Nanobody substitutions against Eggerthella HypA

Our target is the hydrogenase maturation factor HypA from Eggerthella, with this sequence: MHEMALVHNVVEAVLEHAEDIGAKEVGAVLLTIGEGRDVVESFMQGLFAFLARGTVAERAKLVIRRVPYTVRCTCCGTVFPLNVRNASTWVCPHCAAERQYRLHAGMEFTIDRIQVVGDARLEQVG

We start from this nanobody, numbered sequentially like the target rather than by an antibody scheme: QVQLVESGGGLVQAGASLRLSCAASGSIDSGSRYVYGWYRQAPGKQRELVAAIPGGDDITNYADSVKGRFTISRDRAKNMVYLQMNSLKPEDTAVYYCNFAEFQRGPYTESWGQGTQVTVSS

Predicted starting complex, target first:
Amino acid sequence: MHEMALVHNVVEAVLEHAEDIGAKEVGAVLLTIGEGRDVVESFMQGLFAFLARGTVAERAKLVIRRVPYTVRCTCCGTVFPLNVRNASTWVCPHCAAERQYRLHAGMEFTIDRIQVVGDARLEQVG
Amino acid sequence: QVQLVESGGGLVQAGASLRLSCAASGSIDSGSRYVYGWYRQAPGKQRELVAAIPGGDDITNYADSVKGRFTISRDRAKNMVYLQMNSLKPEDTAVYYCNFAEFQRGPYTESWGQGTQVTVSS
Repeated sequence: MHEMALVHNVVEAVLEHAEDIGAKEVGAVLLTIGEGRDVVESFMQGLFAFLARGTVAERAKLVIRRVPYTVRCTCCGTVFPLNVRNASTWVCPHCAAERQYRLHAGMEFTIDRIQVVGDARLEQVG
Repeated sequence: QVQLVESGGGLVQAGASLRLSCAASGSIDSGSRYVYGWYRQAPGKQRELVAAIPGGDDITNYADSVKGRFTISRDRAKNMVYLQMNSLKPEDTAVYYCNFAEFQRGPYTESWGQGTQVTVSS
């Protein structure tokens, strides 16, 4: 897994967005990360702060929401959780089909939004 | 371009210590941000981050499974990165890789060593 590459991409995207909206300081970055992504969250927060030094995002906090790893049965359409380390979870709980599923959720890595410091005050025009 | 060579792996008993070394050579762009990391890969598992140390400061990060037992450190004069591994467990058995990642606005590069095997017998 490439936490360093992932965090680099997050920093780049946050700074581009902050520049587009004229933000003077980013307070938070809201991320959705699926549980199928094997990342160390504390490392991501520390690396983000390091890479964002000297930018409008240097003090921003990462707020991470995790999404359960789930699959959809290709036989009956039931969505169910799956643990890749526990073979008893590889069976559809509705129709008992074995290993007949495709990813439904849990591999996401997305920036949901950024929060700017004092953005309500900055947006008071006219 | 940075090149990395790991050393210090071996076979040890549970409870023992090892110190891994990573010799870094080559040039780092002036003004770039960079991070050294130690990763490990056990048989049948994905490569996982164990410890990281950014250049230019002393903030370190560790995987939960190694906190309190492993310490990442640098010798900046020798361009060395170390992983001190104490209280080793059979679960620590893996190939350990040194990683160097260099960051700038836009470009991203990283380098990997060839790895060093650590085997911990029970």

Every structure and every verdict on binding here comes from computation, and none from experiment.

We begin in the binder's CDR3. Against the target, alanine in place of Tyr108 makes for a worse predicted binder. The tyrosine lies against the target's Met4, Ala5 and His8, and with alanine the model cannot settle on a reliable complex. A methyl group is probably too small to cover that stretch of helix. The starting design remains the current lead.

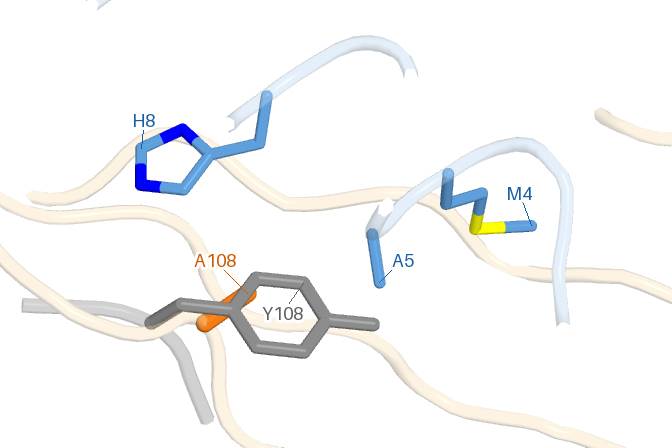
Alanine in place of Tyr108 beside the target's Met4, Ala5 and His8, with the old side chain gray, the new one orange and target residues blue. Throughout, dashed lines are the polar contacts of just the one model drawn; the discussion ignores those that don't recur across predictions.

For proline in place of Gly106, also in CDR3, the model reports impaired binding. The glycine's backbone makes a hydrogen bond to the target's Glu12, whereas the proline variant has no dependable placement. Proline lacks an amide hydrogen and restricts the backbone, and either could disrupt this part of the loop.

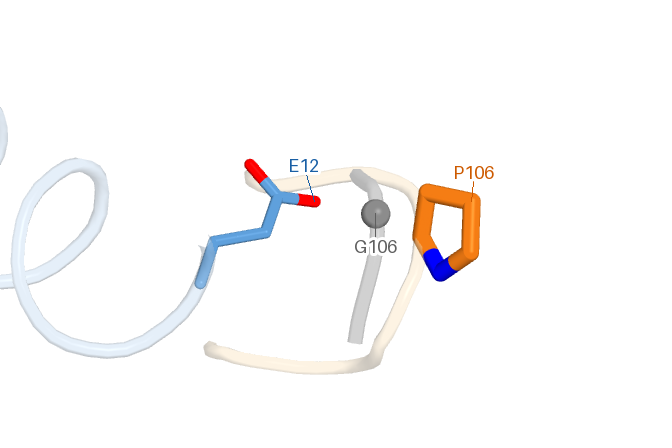
Proline in place of Gly106, shown with the target's Glu12.

The binder with leucine in place of Gly106 is a weaker predicted hit than the current lead. Again, a defined hydrogen bond to the target's Glu12 gives way to an uncertain complex. Leucine keeps its amide hydrogen, so the shared problem may be that this position needs glycine's small size or conformational freedom.

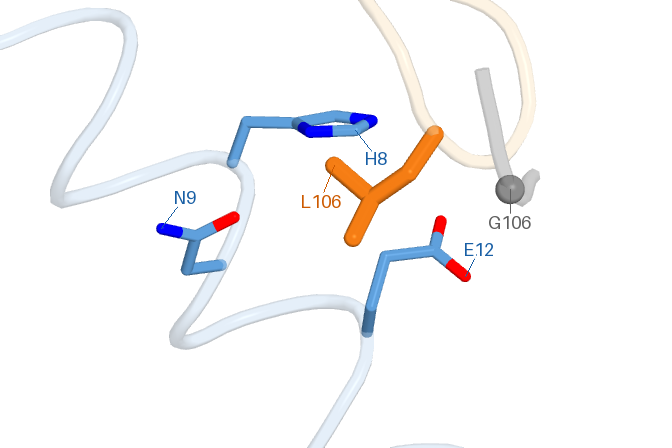
Leucine in place of Gly106, near the target's His8, Asn9 and Glu12.

So what about glutamine in place of Phe103? This variant is expected to bind the target worse. The CDR3 phenylalanine rests on the target's Met4, His8 and Leu51, and without it no trustworthy arrangement emerges. A flexible, polar amide is presumably a poor substitute for a ring on this largely greasy surface.

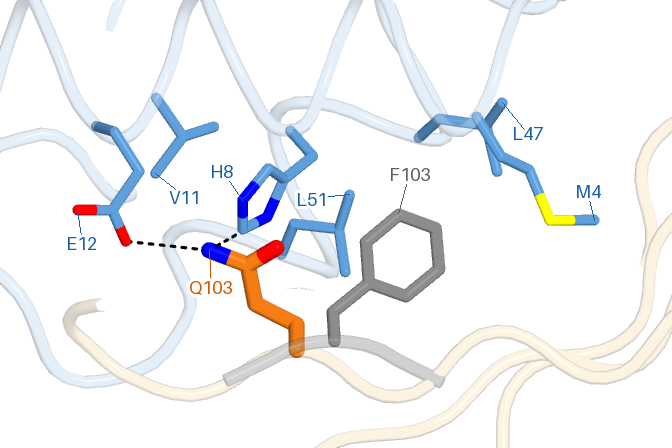
Glutamine in place of Phe103, with target residues including Met4, His8, Leu47 and Leu51.

With phenylalanine in place of Tyr108, predicted binding improves. The new ring touches the same target residues as the old one, Met4, Ala5 and His8, so the contacts alone don't explain the gain. Taken with the alanine result, it suggests that the ring is useful, while the hydroxyl may cost something to bury. This variant becomes the current lead.

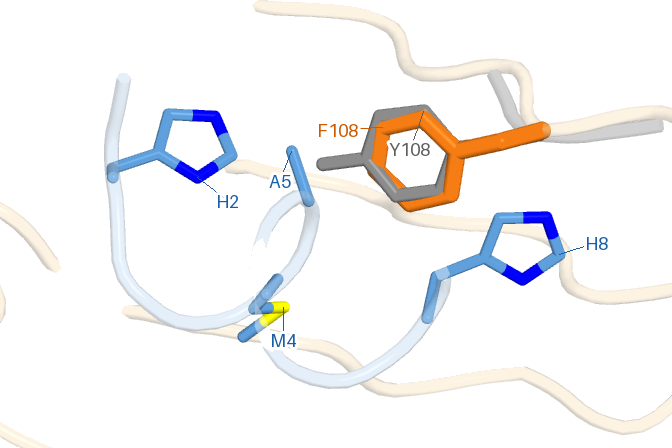
Phenylalanine in place of Tyr108, alongside the target's His2, Met4, Ala5 and His8.

Over in CDR2, leucine in place of Pro54 makes for a better binder in the model. Both residues lean on the target's Phe50, but leucine's longer, branched side chain may fit the ring more snugly. The binder's Ala52 also gains contact with the target's Phe43, apparently outweighing two drawbacks: binder Arg33 stops packing against target Arg53, and binder Glu48 approaches the similarly charged target Asp38. Leu54 joins Phe108 in the current lead.

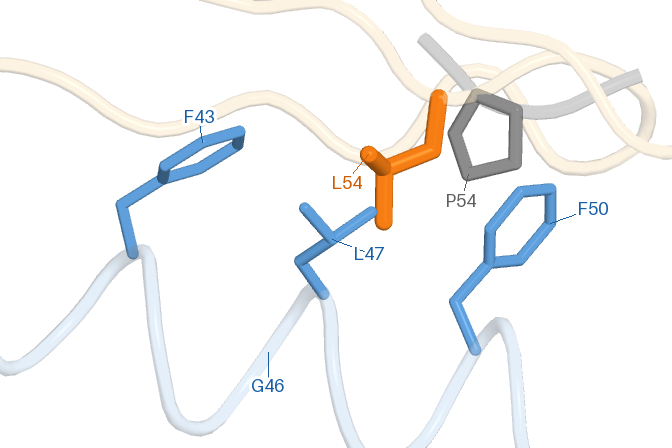
Leucine in place of Pro54, facing the target's Phe43, Gly46, Leu47 and Phe50.

The model's verdict on arginine in place of Gly106 is impaired binding. In the current lead, the glycine backbone hydrogen-bonds to the target's His8 and Glu12. Arginine only grazes those residues and Glu16, and the binder's Phe108 loses contact with the target's Met4. A positive charge might seem suited to these glutamates, but as with proline and leucine, the close backbone approach that glycine allows seems to matter more.

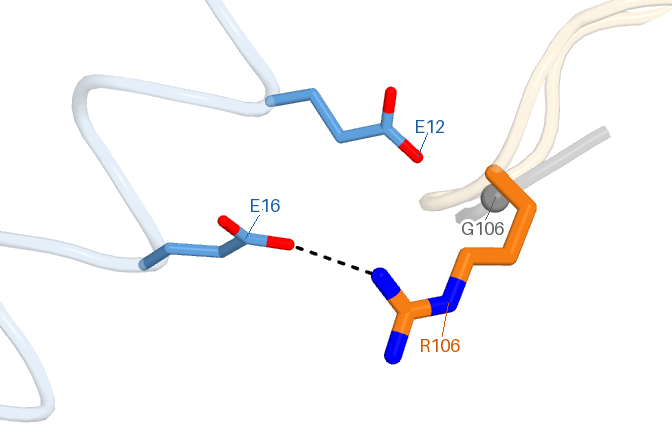
Arginine in place of Gly106, with the target's Glu12 and Glu16.

The binder with tyrosine in place of Phe103 comes out as a weaker predicted hit than the current lead. Tyrosine keeps the target's His8 and Leu51 and adds a hydrogen bond to Glu12, but gives up Met4 and Leu47. The binder's Ala101 and Val35 pick up those residues, while its Ala52 leaves the target's Phe43. Together with the glutamine result, this suggests that hydrophobic packing is worth more here than a polar bond.

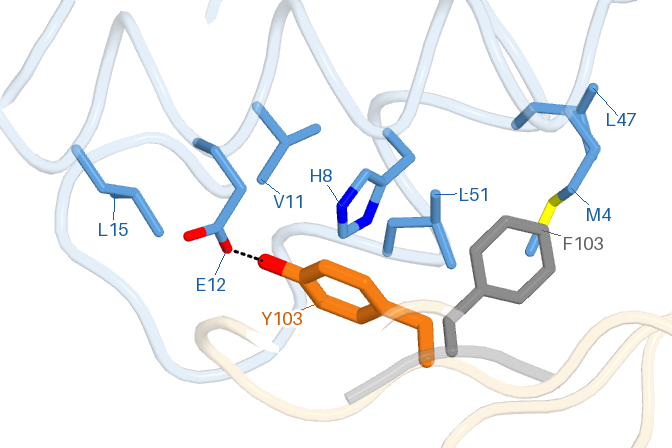
Tyrosine in place of Phe103, among target residues including Met4, His8, Glu12, Leu47 and Leu51.

Here is the story with arginine in place of Gly55: it is predicted to bind far worse. This CDR2 glycine only brushes the target's Phe50, yet with arginine the model finds no convincing complex. So slight a contact can't account for so large a loss, and the glycine may instead be shaping the loop.

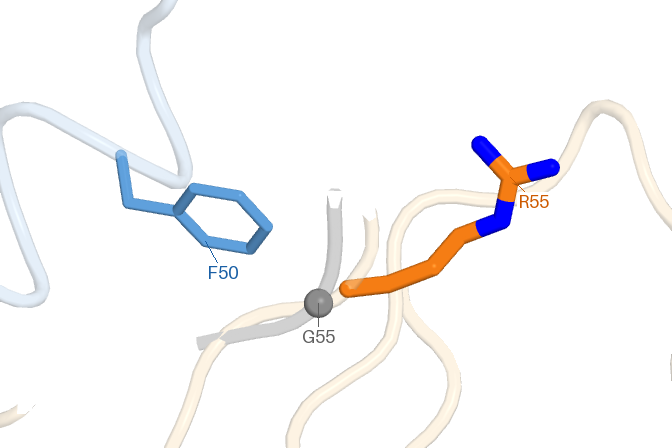
Arginine in place of Gly55, near the target's Phe50.

After putting leucine in place of Gly55, we see reduced binding in the prediction. Leucine skims the target's Phe50 just as glycine does, and the binder's Arg33 regains its packing against the target's Arg53. These contacts don't explain the decline. Both replacements at this position are consistent with a turn that prefers glycine's backbone freedom.

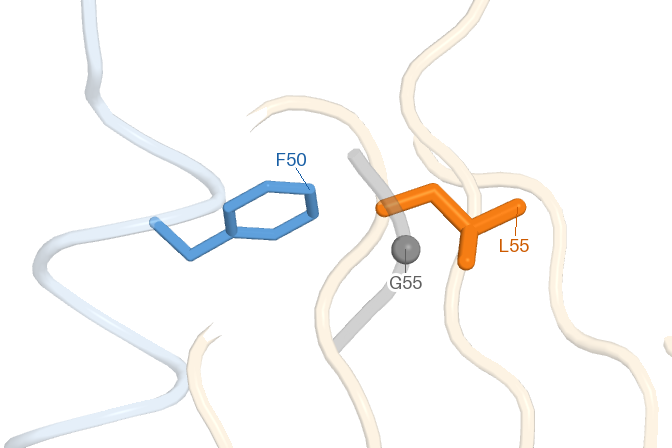
Leucine in place of Gly55, shown with the target's Phe50.

Against the target, asparagine in place of Asp57 makes for a worse computed binder. This CDR2 aspartate forms a salt bridge with the target's Arg53. Asparagine, similar in size but neutral, loses the bridge and keeps only a glancing contact with the target's Phe50. The charge is therefore the likely asset, and a new contact between binder Ala101 and target Met4 does not make up for it.

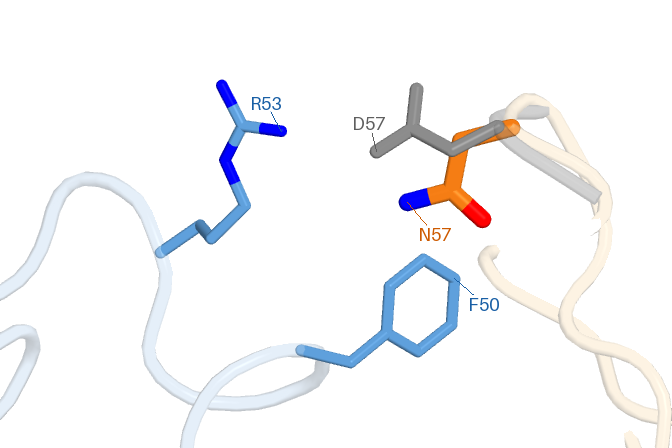
Asparagine in place of Asp57, with the target's Phe50 and Arg53.

For tyrosine in place of Arg33, in CDR1, the model returns severely impaired binding. The arginine hydrogen-bonds to the backbone of the target's Phe50 and Arg53 while lying against Phe50 and Leu51. The tyrosine variant cannot be placed with any certainty. Arginine's long stem and hydrogen-donating tip probably suit the exposed backbone at the end of this helix in a way a rigid ring cannot.

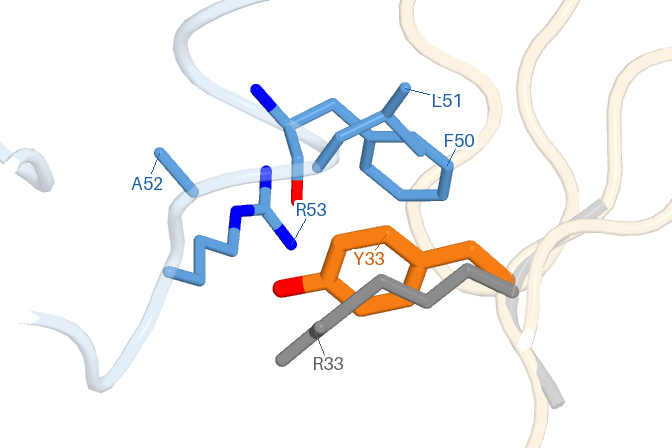
Tyrosine in place of Arg33, laid onto the earlier design's pose, with the target's Phe50, Leu51, Ala52 and Arg53.

The binder with both aspartate in place of Gly55 and proline in place of Gly106 is a far weaker predicted hit than the current lead. Gly55 lightly touches the target's Phe50 and Gly106 bonds to its His8 and Glu12, but the variant yields no reliable complex. Proline has already hurt by itself in the starting design, while aspartate is untested alone, so we cannot divide the blame.

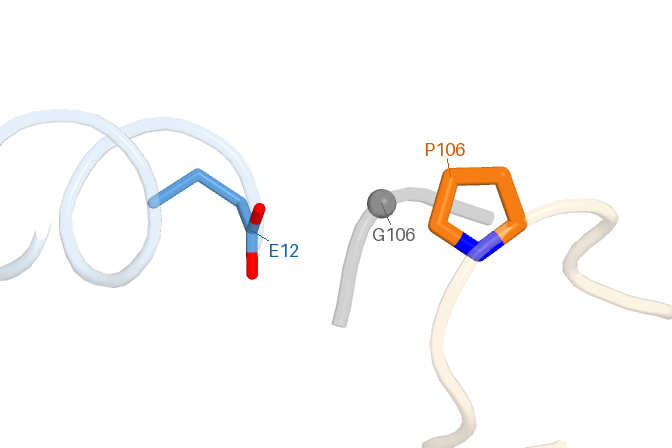
Proline in place of Gly106, with the variant laid onto the earlier design's pose beside the target's Glu12.

And tyrosine in place of Arg105? That variant is expected to bind worse. This CDR3 arginine forms salt bridges with the target's Glu12 and Glu19 and lies along Leu15. With tyrosine the whole binder shifts, leaving the new ring just within reach of the target's Ser42. Binder Phe103 gains target Phe50, but binder Arg33 and Ala52 lose target Leu51 and Phe43, respectively. The positive charge likely helps anchor the loop on the acidic face of the helix.

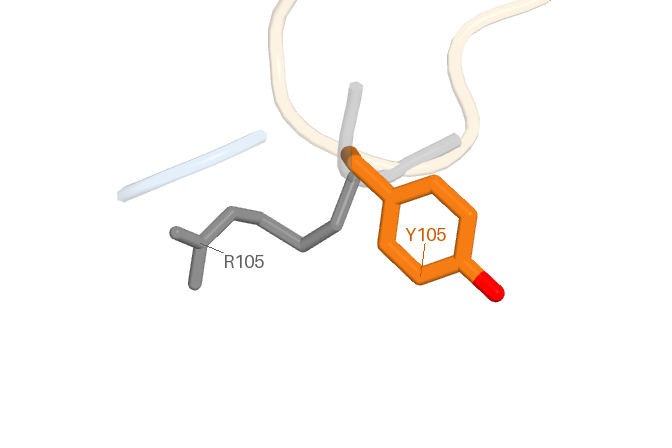
Tyrosine in place of Arg105, with the old binder laid onto the new pose and no target residue close enough to draw.

With arginine in place of Gln104 and aspartate in place of Glu110, both in CDR3, predicted binding improves. Arginine, like glutamine, makes only faint contact with the target's His8 and Glu12. Aspartate keeps the hydrogen bond to the target's His2 but not the packing, while the binder's Trp112 gains contact with His2 and its Ala101 with the target's Met4. Extra positive charge near an acidic helix could help, but this variant cannot tell us which substitution matters. Both enter the current lead.

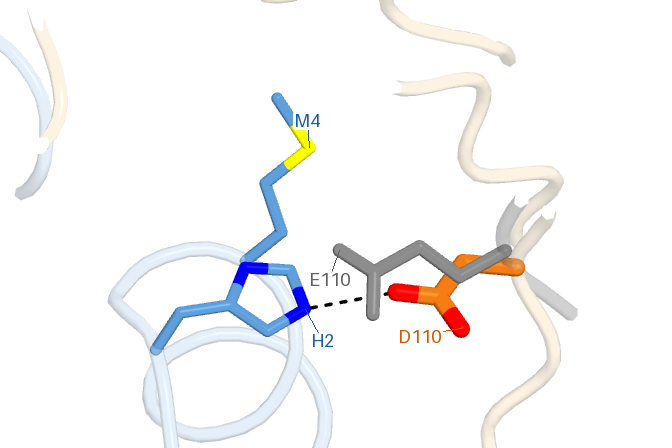
Aspartate in place of Glu110, near the target's His2 and Met4.

Back in CDR2, tyrosine in place of Ala52 makes for a better predicted binder. Alanine reaches only the target's Phe43, while tyrosine spans Phe43 and Leu47. Around it, binder Val35 gains target Leu47, binder Leu49 gains target Met4, and binder Ala63 gains target Phe43, although binder Phe103 lets go of Leu47. The larger ring plausibly fills spare room over this hydrophobic patch. Tyr52 is carried into the current lead.

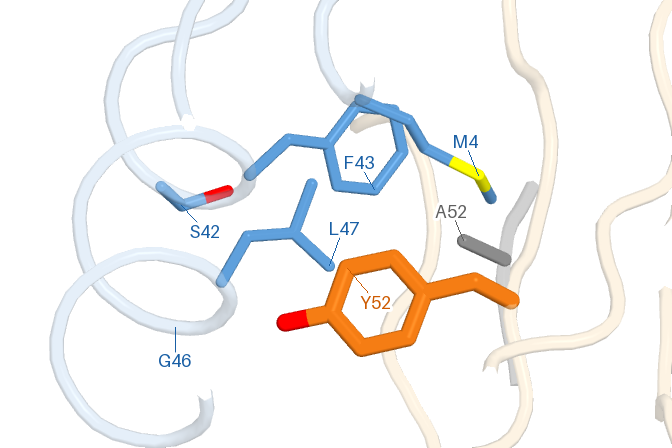
Tyrosine in place of Ala52, with the target's Met4, Ser42, Phe43, Gly46 and Leu47.

For glutamate in place of Asp110, the model shows essentially unaltered binding. The hydrogen bond to the target's His2 disappears, and glutamate finds no lasting partner. Binder Ala101 loses target Met4, while binder Arg33 gains target Leu51. This reversal hints that Arg104 supplied the earlier paired gain, though Tyr52 has since changed the setting. The current lead keeps aspartate.

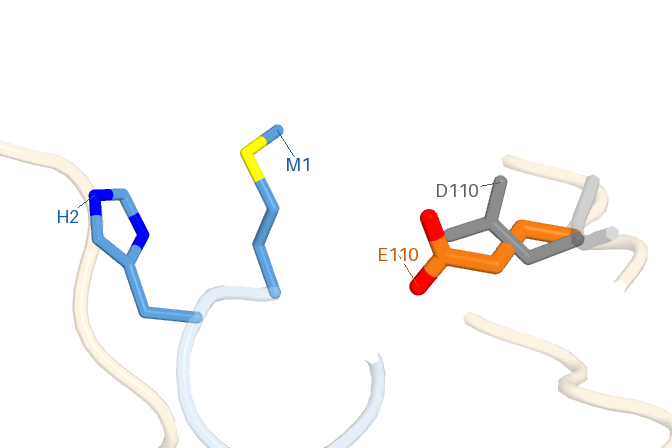
Glutamate in place of Asp110, beside the target's Met1 and His2.

The binder with histidine in place of Asp110 is predicted to be a hit comparable to the current lead. Histidine trades the hydrogen bond with the target's His2 for packing against Met1. The binder's Val35, Tyr39 and Leu49 lose contacts with the target's Leu47, His2 and Glu3, respectively, at little apparent cost. Position 110 seems tolerant, perhaps because it faces the end of the target's chain, and aspartate stays.

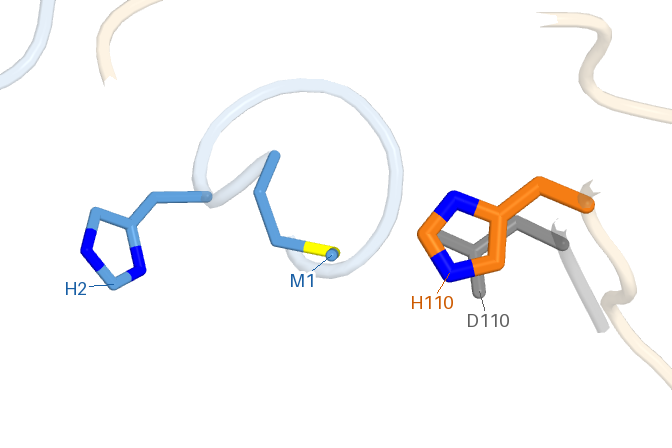
Histidine in place of Asp110, beside the target's Met1 and His2.

The best design overall carries Tyr52, Leu54, Arg104, Phe108 and Asp110. Its modelled interface is confident, and it is predicted to bind far better than our starting nanobody. Here is its sequence: QVQLVESGGGLVQAGASLRLSCAASGSIDSGSRYVYGWYRQAPGKQRELVAYILGGDDITNYADSVKGRFTISRDRAKNMVYLQMNSLKPEDTAVYYCNFAEFRRGPFTDSWGQGTQVTVSS

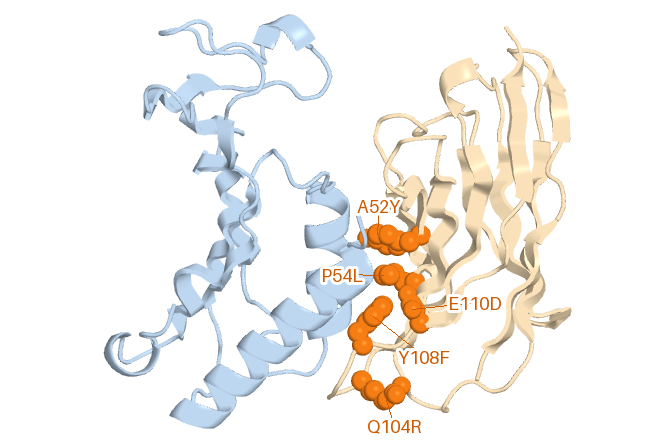
The whole final complex, with the target pale blue, the binder pale orange and the side chains that differ from the start as orange spheres.

So what does this target want? The predictions favor hydrophobic cover for its helices. On the binder, that means phenylalanine at 103 over the target's Met4, His8 and Leu51, phenylalanine at 108 over Met4, Ala5 and His8, tyrosine at 52 against Phe43 and Leu47, and leucine at 54 against Phe50.

Around that core, they favor specific polar partners: binder Arg105 for the target's Glu12 and Glu19, binder Asp57 for its Arg53, and binder Arg33 for the backbone at its Phe50 and Arg53. Binder Arg104 may help, though it is never tested alone, and position 110 accepts aspartate, glutamate or histidine.

Finally, the predictions favor keeping the binder's glycines at 55 and 106, the latter bringing its backbone up to the target's His8 and Glu12. They argue against replacing either glycine, making 103 or 108 more polar, shrinking the ring at 108, or removing the charged side chains at 33, 57 and 105.